The target is a PD-(D/E)XK nuclease family transposase from Eubacteriales, possibly a single domain of it: MDVAKEEIVKTEELETRYERYKSILKDLTIMSDVFMRNVFKKRECTEYVLQVIMNKKDLKVIDQVLQKDYKNLQGVQLFWTVARDSEGKQMDVEIQQDNEGASPKRARYHSGLMDMNTLNPGQDFDELPESYVIFITRDDALGYGLPIYHIDRKIEEVSENFKDEAHIIYVNSKKQEDTRIRQTDA

The starting binder is a nanobody: EVQLQASGGGLVQAGGSLRLSCAASGSNFHMIGSAWYRQSPGKERELVAKSFFTRTTYADSVKGRFTISNDAAKNTVDLQMNSLKPEDTAVYYCNAEVFVEGEEEYIDEDVWGQGTQVTVSS

Computed backbone of the complex, before any changes:
Amino acid sequence: MDVAKEEIVKTEELETRYERYKSILKDLTIMSDVFMRNVFKKRECTEYVLQVIMNKKDLKVIDQVLQKDYKNLQGVQLFWTVARDSEGKQMDVEIQQDNEGASPKRARYHSGLMDMNTLNPGQDFDELPESYVIFITRDDALGYGLPIYHIDRKIEEVSENFKDEAHIIYVNSKKQEDTRIRQTDA
Amino acid sequence: EVQLQASGGGLVQAGGSLRLSCAASGSNFHMIGSAWYRQSPGKERELVAKSFFTRTTYADSVKGRFTISNDAAKNTVDLQMNSLKPEDTAVYYCNAEVFVEGEEEYIDEDVWGQGTQVTVSS
């Protein structure tokens, strides 16, 4: 009984979340691949896309670096673009043509490199800013049929977020098909 | 080069309606923003309506009366003007921000159309 109720509640939450994000992300699905590549060259465009992805109309980008170099032990790793908002959040936005470029381990690596290059000597670890690694992919990279995915670590034993303020977002930019066209005509 | 052609101006009585249209032409460009401005004699050009992607912004003096709309397939931006007042009399200018294909990347350009006169009588 309790398990069945829990599954029903989870299903209803997912459907509600899906419909909310489908509505919010409508603006992103009208953008072509060409626009996406050029959008992040301009701060106003980056701000718009992040406002949509984050569902926060008052998000203000105060700093942005295209093709940001982050150091690792053997050289540098090139990030597509890194933006910072007025609340101090750092957002790595990656546009990936194929799913192999958006692997979960690559997202983890990008998150680690951002932290490594953000914290200055003498700063407390609690001074790490809230960070986002955002992959905008041509197809559904995670494969669950959703337009957007939010990934956070959880404390499994209590089903609570770990609250390390490190987030990963996958955005599926593939156009949604209209289901109203499937009539068979004679 | 991208060019804008404005049309639809004219003389109309107060309380009437008018639709301005602005058509963009050229090769290998994409429109990311569009706007309508107006200028009365002896005054500076002022923003009337702006569209940036799907977000719209309106001057306070025209809110509820004017509507900006885009047709991406035709590369047009229109301004529907309802409940016109004599103080709306002005030359109206369309403006678009476009990405134009360059050699290695797209170039961001700000393009202006010629003005079209709107005169509201009564």

The site is largely helical. On the target, V34, F35, V39, C45 and Y48 offer hydrophobic surface, bordered by charged D27, K41, K42 and E44, with a loop around R180 nearby. Numbering runs sequentially along each chain, not by an antibody scheme. All structures and binding effects here are computed, and experiments might show something different. Each step is compared with the parent, the best design so far.

What happens with H30V/R55L? In the nanobody's CDR1, H30 rests against target F35, while in CDR2, R55 lies on Y48 and hydrogen-bonds to Q51. The variant is predicted to bind more weakly. It has no reliable pose, so the cause is uncertain, though leucine cannot supply arginine's hydrogen bond.

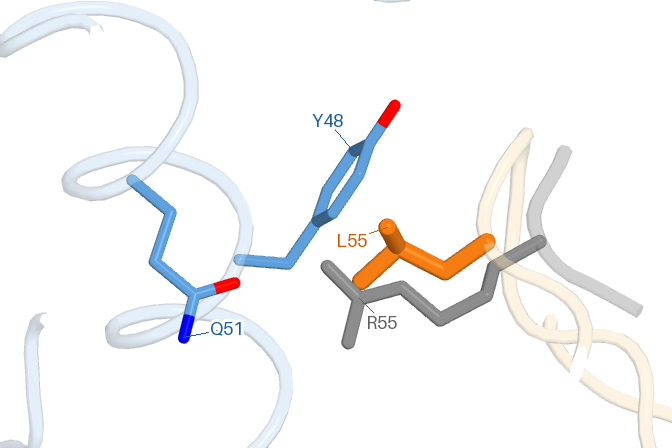
R55L beside target Y48 and Q51, with the old side chain in gray, the new one in orange and target residues in blue. The close-ups each come from a single predicted structure, whose polar contacts are dashed; the text counts only contacts that most of the models share.

How does F52K/F53L fare? Both rings belong to CDR2, with F52 against target E44, C45 and Y48, and F53 against M31 and Y48. The modelled interaction gets weaker. The nanobody cannot be placed with confidence, perhaps because a charged chain and a smaller hydrophobe cover this patch less well than two rings.

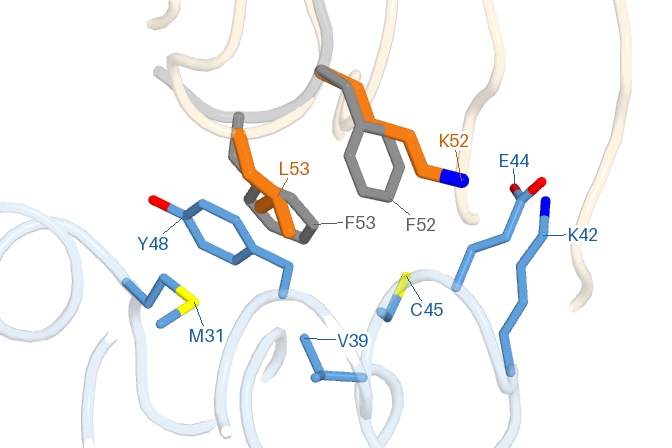
F52K/F53L laid onto the parent's pose, with target M31, V39, K42, E44, C45 and Y48.

And H30L/D108Y? H30 touches target F35, and D108, in CDR3, lies against K42 and forms a salt bridge with it. This is a predicted gain, and the variant becomes the parent. L30 keeps the F35 contact and Y108 rests on K42. Binder F99 reaches C45, while binder E97 loses its own salt bridge to K42. Nonpolar packing may be worth more here than exposed charge pairs, though neither swap can be credited alone.

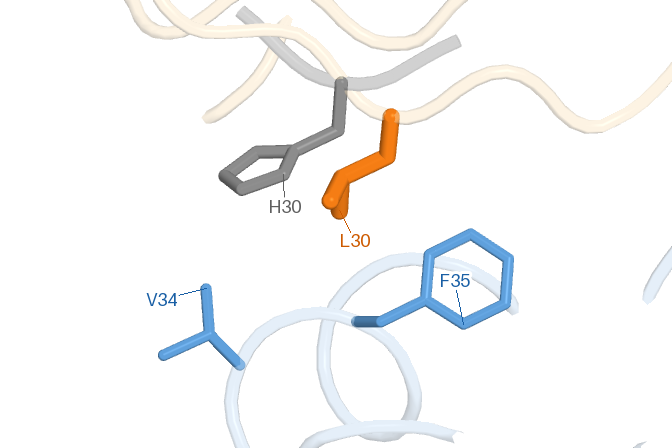
H30L with target V34 and F35.

What about N28T/T54S? N28, in CDR1, has no steady contact, while T54, in CDR2, touches target D27 and hydrogen-bonds to D27 and Y48. The design is predicted to bind more tightly, and both swaps carry forward. T28 still makes no lasting contact, but S54 keeps both hydrogen bonds and adds a backbone one to D27. Binder L30 now reaches V34, I32 reaches C45 and F53 reaches V39, although F99 leaves C45. Shedding threonine's methyl may let the loop sit closer, but T28 could also contribute.

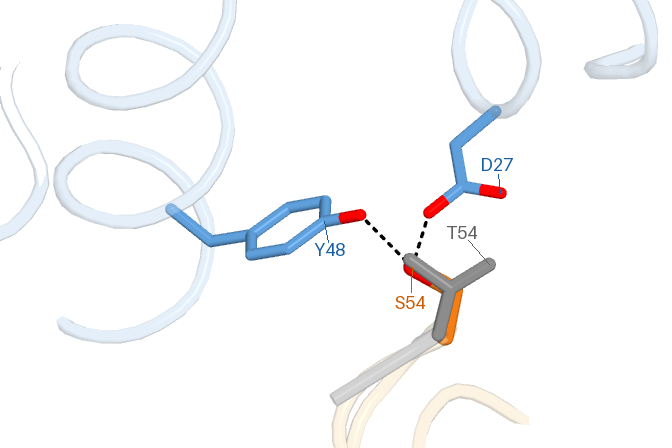
T54S with target D27 and Y48.

Now take T28S/M31I: what follows? Both are in CDR1, where T28 holds no steady contact and M31 only grazes target F35. The pair is predicted to be harmful. Neither new residue engages the target, but the pose moves: binder L30 loses V34, while Y106 gains a backbone hydrogen bond to N38. The effect is probably indirect, perhaps through the shape of the loop.

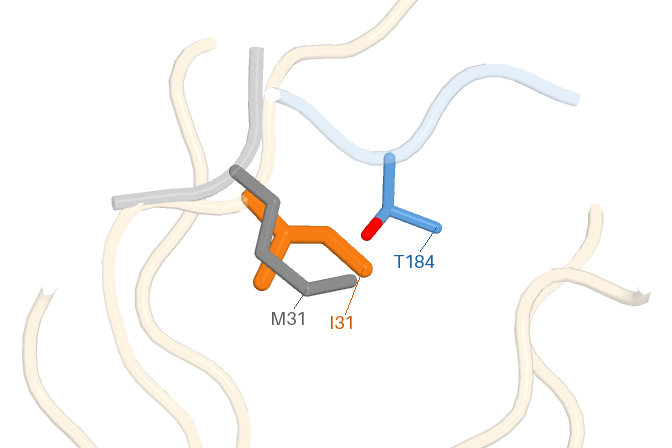
M31I with target T184.

What does L30Q/Y108Q do? L30 covers target V34 and F35, and Y108 lies along K42. The result is a large predicted loss. Q30 keeps only F35, and Q108 hardly reaches K42. The pose shifts, costing binder I32 its contact with C45, and F99 and Y106 theirs with K41. E97 regains its salt bridge and F99 picks up F35, but polar amides seem poor substitutes for the lost nonpolar surface.

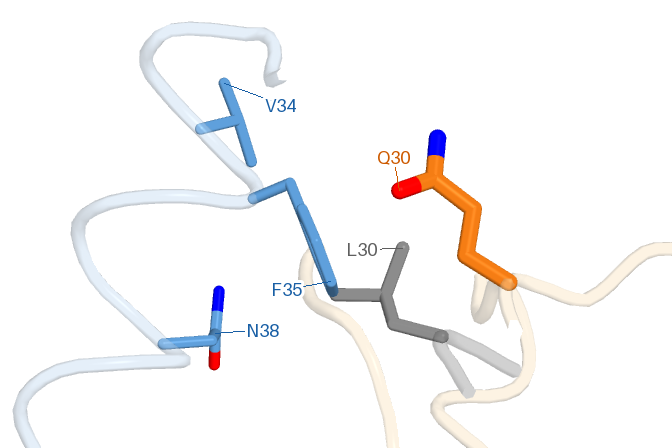
L30Q with target V34, F35 and N38.

Where does I32D/F52D lead? I32, in CDR1, contacts target F35 and C45, and F52 contacts E44, C45 and Y48. The modelled interaction gets far weaker, with no trustworthy pose to inspect. Burying carboxylates against hydrophobic surface is generally costly, and D52 might also be repelled by target E44.

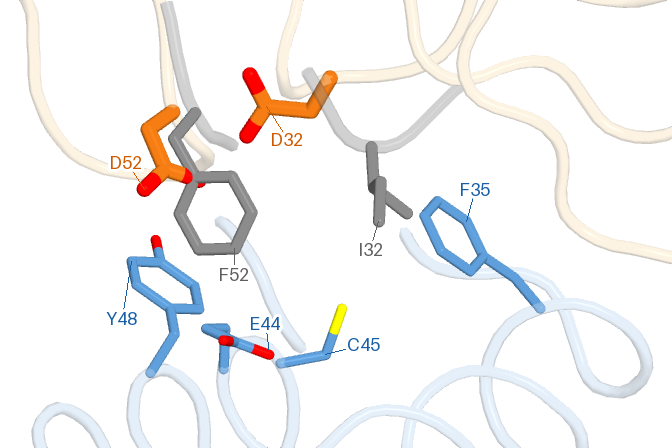
I32D/F52D laid onto the parent's pose, with target F35, E44, C45 and Y48.

How about R55L/Y106P? R55 engages target Y48 and Q51, while Y106, in CDR3, sits on V34 and N38 and makes a backbone hydrogen bond to K41. Binding is predicted to be much weaker. L55 still touches Y48 and P106 touches V34, F35 and N38, but both hydrogen bonds are gone. Binder I32 loses F35 and C45, and L30 trades V34 for M31. New contacts, including a salt bridge from binder K50 to E44, apparently fail to compensate. Proline's constrained backbone may distort CDR3, though R55L could share the blame.

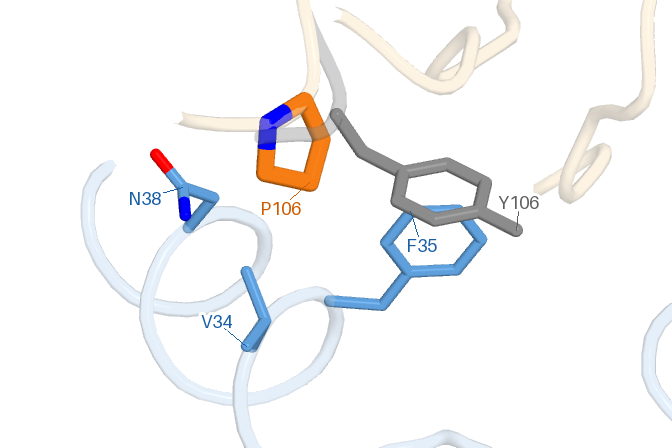
Y106P with target V34, F35 and N38, the old binder laid onto the new pose.

What comes of F52N/Y106L? F52 sits on target E44, C45 and Y48, and Y106 on V34 and N38, with its backbone bonded to K41. The two swaps are predicted to be very harmful. The pose is too uncertain to read, but removing a ring from each of two loops plausibly strips away much of the packing.

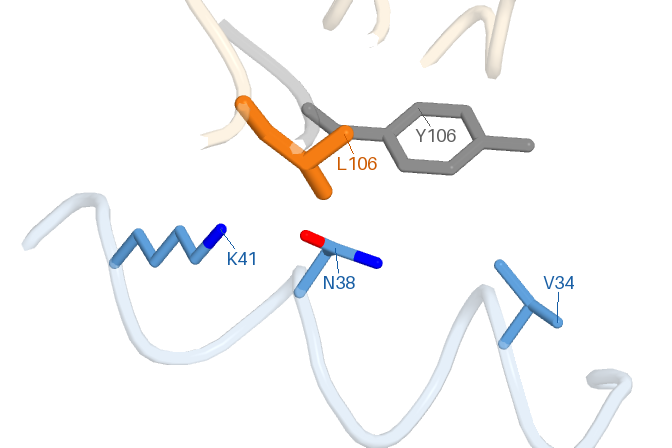
Y106L laid onto the parent's pose, with target V34, N38 and K41.

And F52Y/Y108H? F52 meets target E44, C45 and Y48, while Y108 meets K42. The modelled interaction weakens sharply, and no dependable pose emerges. Tyrosine adds only a hydroxyl, so position 52 may have little tolerance for extra bulk or polarity. The smaller, more polar H108 could also be responsible.

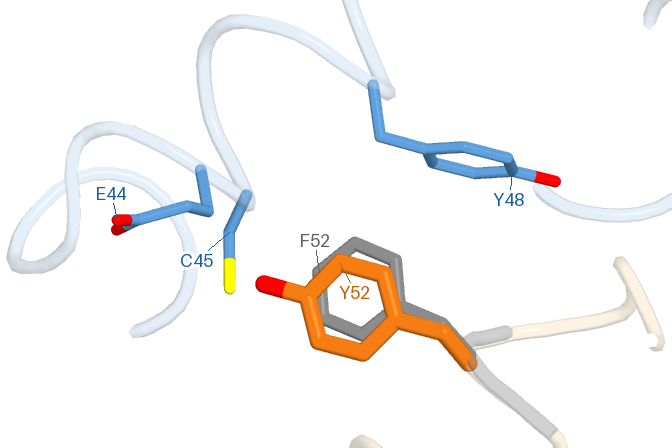
F52Y laid onto the parent's pose, with target E44, C45 and Y48.

What is the effect of M31I/S54T? Binder M31 brushes target F35, and S54 hydrogen-bonds to D27 and Y48, also using its backbone for D27. This step is a predicted loss. I31 still only brushes F35. T54 touches and hydrogen-bonds to D27, but lacks the backbone bond and the bond to Y48. That fits a preference for serine over threonine, although M31I clouds the comparison.

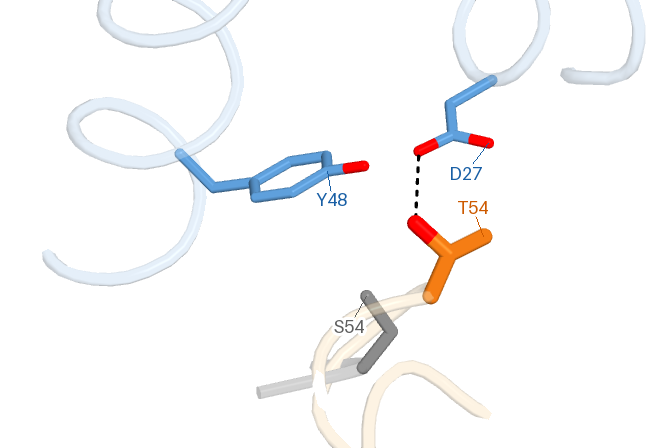
S54T with target D27 and Y48.

How does L30Y/Y108D compare? L30 lies on target V34 and F35, and Y108 on K42. The variant is predicted to bind more weakly. Y30 gives up V34, keeps F35, touches R180 and hydrogen-bonds to S32. Both D108 and binder E97 form salt bridges with K42, and F99 adds contacts, but I32 loses C45 and F53 loses F35 and V39. The polar gains seem not to repay the lost hydrophobic packing.

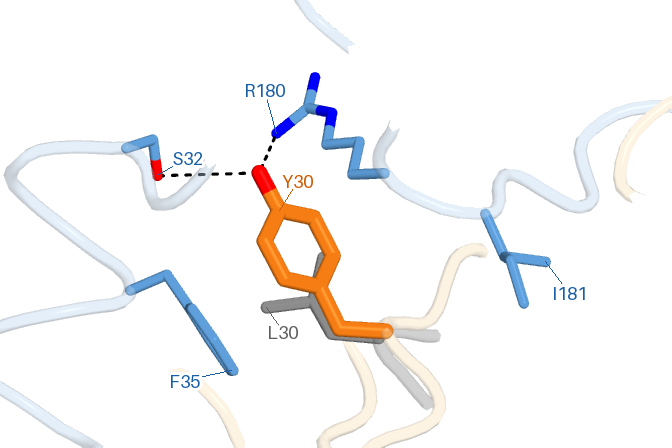
L30Y with target S32, F35, R180 and I181, the old binder laid onto the new pose.

What if L30H/Y108D restores the starting residues at those positions? Again the swaps replace leucine on target V34 and F35 and tyrosine on K42. The modelled interaction gets weaker. H30 touches only F35. Both salt bridges to K42 return, but binder I32 loses C45, F53 loses V39, and F99 trades K41 for F35 and K42. This supports the L30/Y108 pair without separating their contributions.

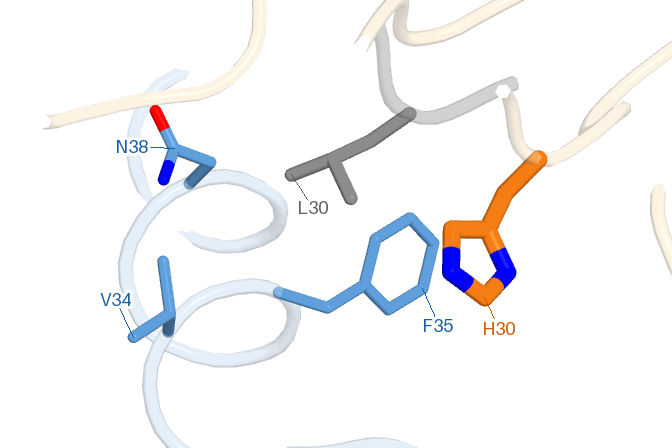
L30H with target V34, F35 and N38.

What does I32T/S54D bring? I32 touches target F35 and C45, and S54 hydrogen-bonds to D27 and Y48. The pair is predicted to be harmless, but with no real gain the parent stays. T32 keeps both contacts. D54 touches D27 and Y48 and keeps the bond to Y48, yet puts a negative charge beside D27. New contacts from binder F53 to R180 and F99 to K42 may offset that repulsion.

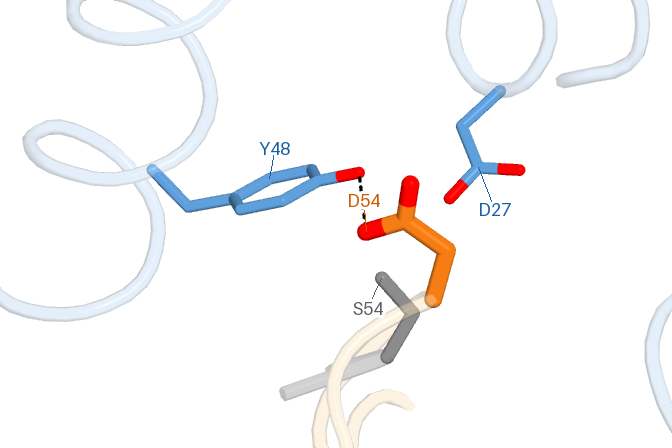
S54D with target D27 and Y48.

What happens with M31I/S54K? Binder M31 lightly touches target F35, and S54 bonds to D27 and Y48. Predicted binding weakens. I31 remains a glancing contact, and binder L30 loses V34. K54 lies against target D27 and I30, but forms neither a salt bridge nor serine's hydrogen bonds. Lysine may be too long to pair with D27 from here, though M31I appears in other weakened variants and is also a suspect.

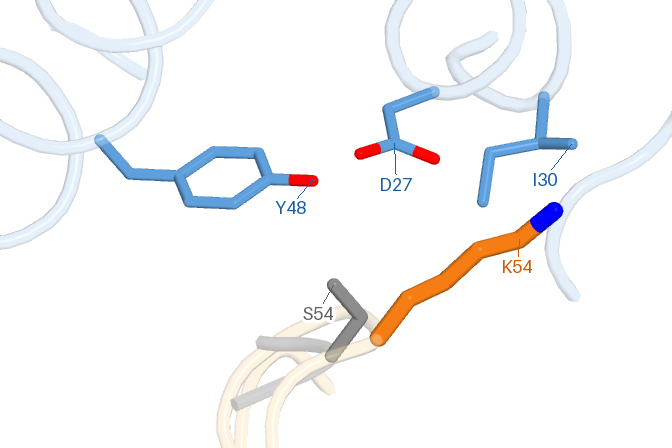
S54K with target D27, I30 and Y48.

And what about I32F/G33A? In CDR1, I32 contacts target F35 and C45, while G33 makes no steady contact. The modelled interaction gets stronger, and both swaps are kept. F32 meets the same two residues, and A33 stays clear of the target. Binder F99 gains K42, while E105 loses its salt bridge to K41. The larger ring may fill the space better, or alanine may steady the loop; the contacts do not settle which.

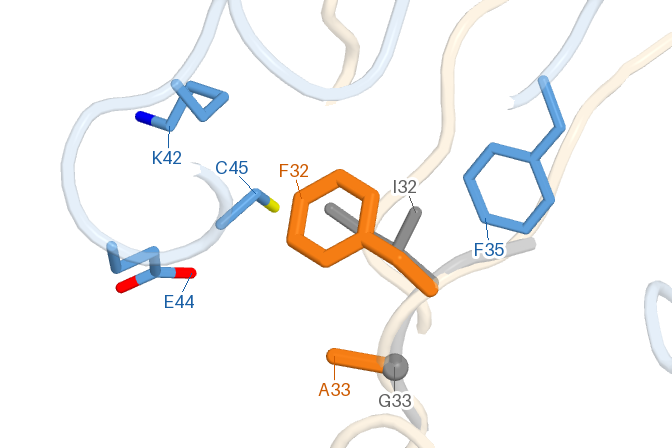
I32F/G33A with target F35, K42, E44 and C45, the old binder laid onto the new pose.

The best design overall carries N28T/H30L/I32F/G33A/T54S/D108Y. It is predicted to bind far more tightly than the start, with moderate confidence in the modelled interface: EVQLQASGGGLVQAGGSLRLSCAASGSTFLMFASAWYRQSPGKERELVAKSFFSRTTYADSVKGRFTISNDAAKNTVDLQMNSLKPEDTAVYYCNAEVFVEGEEEYIYEDVWGQGTQVTVSS

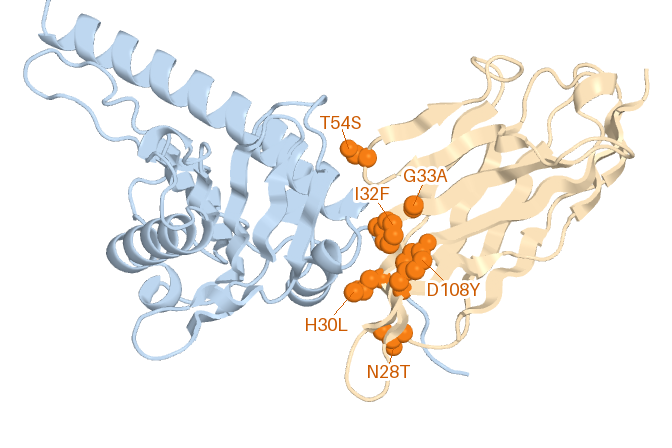
The final complex, with the target in pale blue, the nanobody in pale orange and side chains that differ from the start as orange spheres.

So what does this target want? The predictions favor broad hydrophobic and aromatic cover of its helical patch. In the binder, that means leucine at 30 over V34 and F35, and phenylalanines at 32, 52 and 53, which between them cover F35, V39, C45 and Y48. Position 32 has some latitude, since isoleucine and threonine reach the same residues. In CDR3, F99 and Y106 cover the stretch from V34 to K42, and Y108 lies along K42. At the edge, the favored partners are a small hydroxyl at 54 for D27 and Y48, and arginine at 55 for Y48 and Q51. Binder F29, L30 and framework N75 also touch the target's R180 loop, though 29 and 75 are never varied.

The predictions argue against replacing F52, even with tyrosine, and against polar residues at 30, aspartate at 32, isoleucine at 31, leucine at 55, and proline or leucine at 106. Because the swaps come in pairs, these cautions apply most firmly to the combinations tried. More broadly, the predictions favor keeping the hydrophobic packing over trading it for salt bridges to the target's lysines.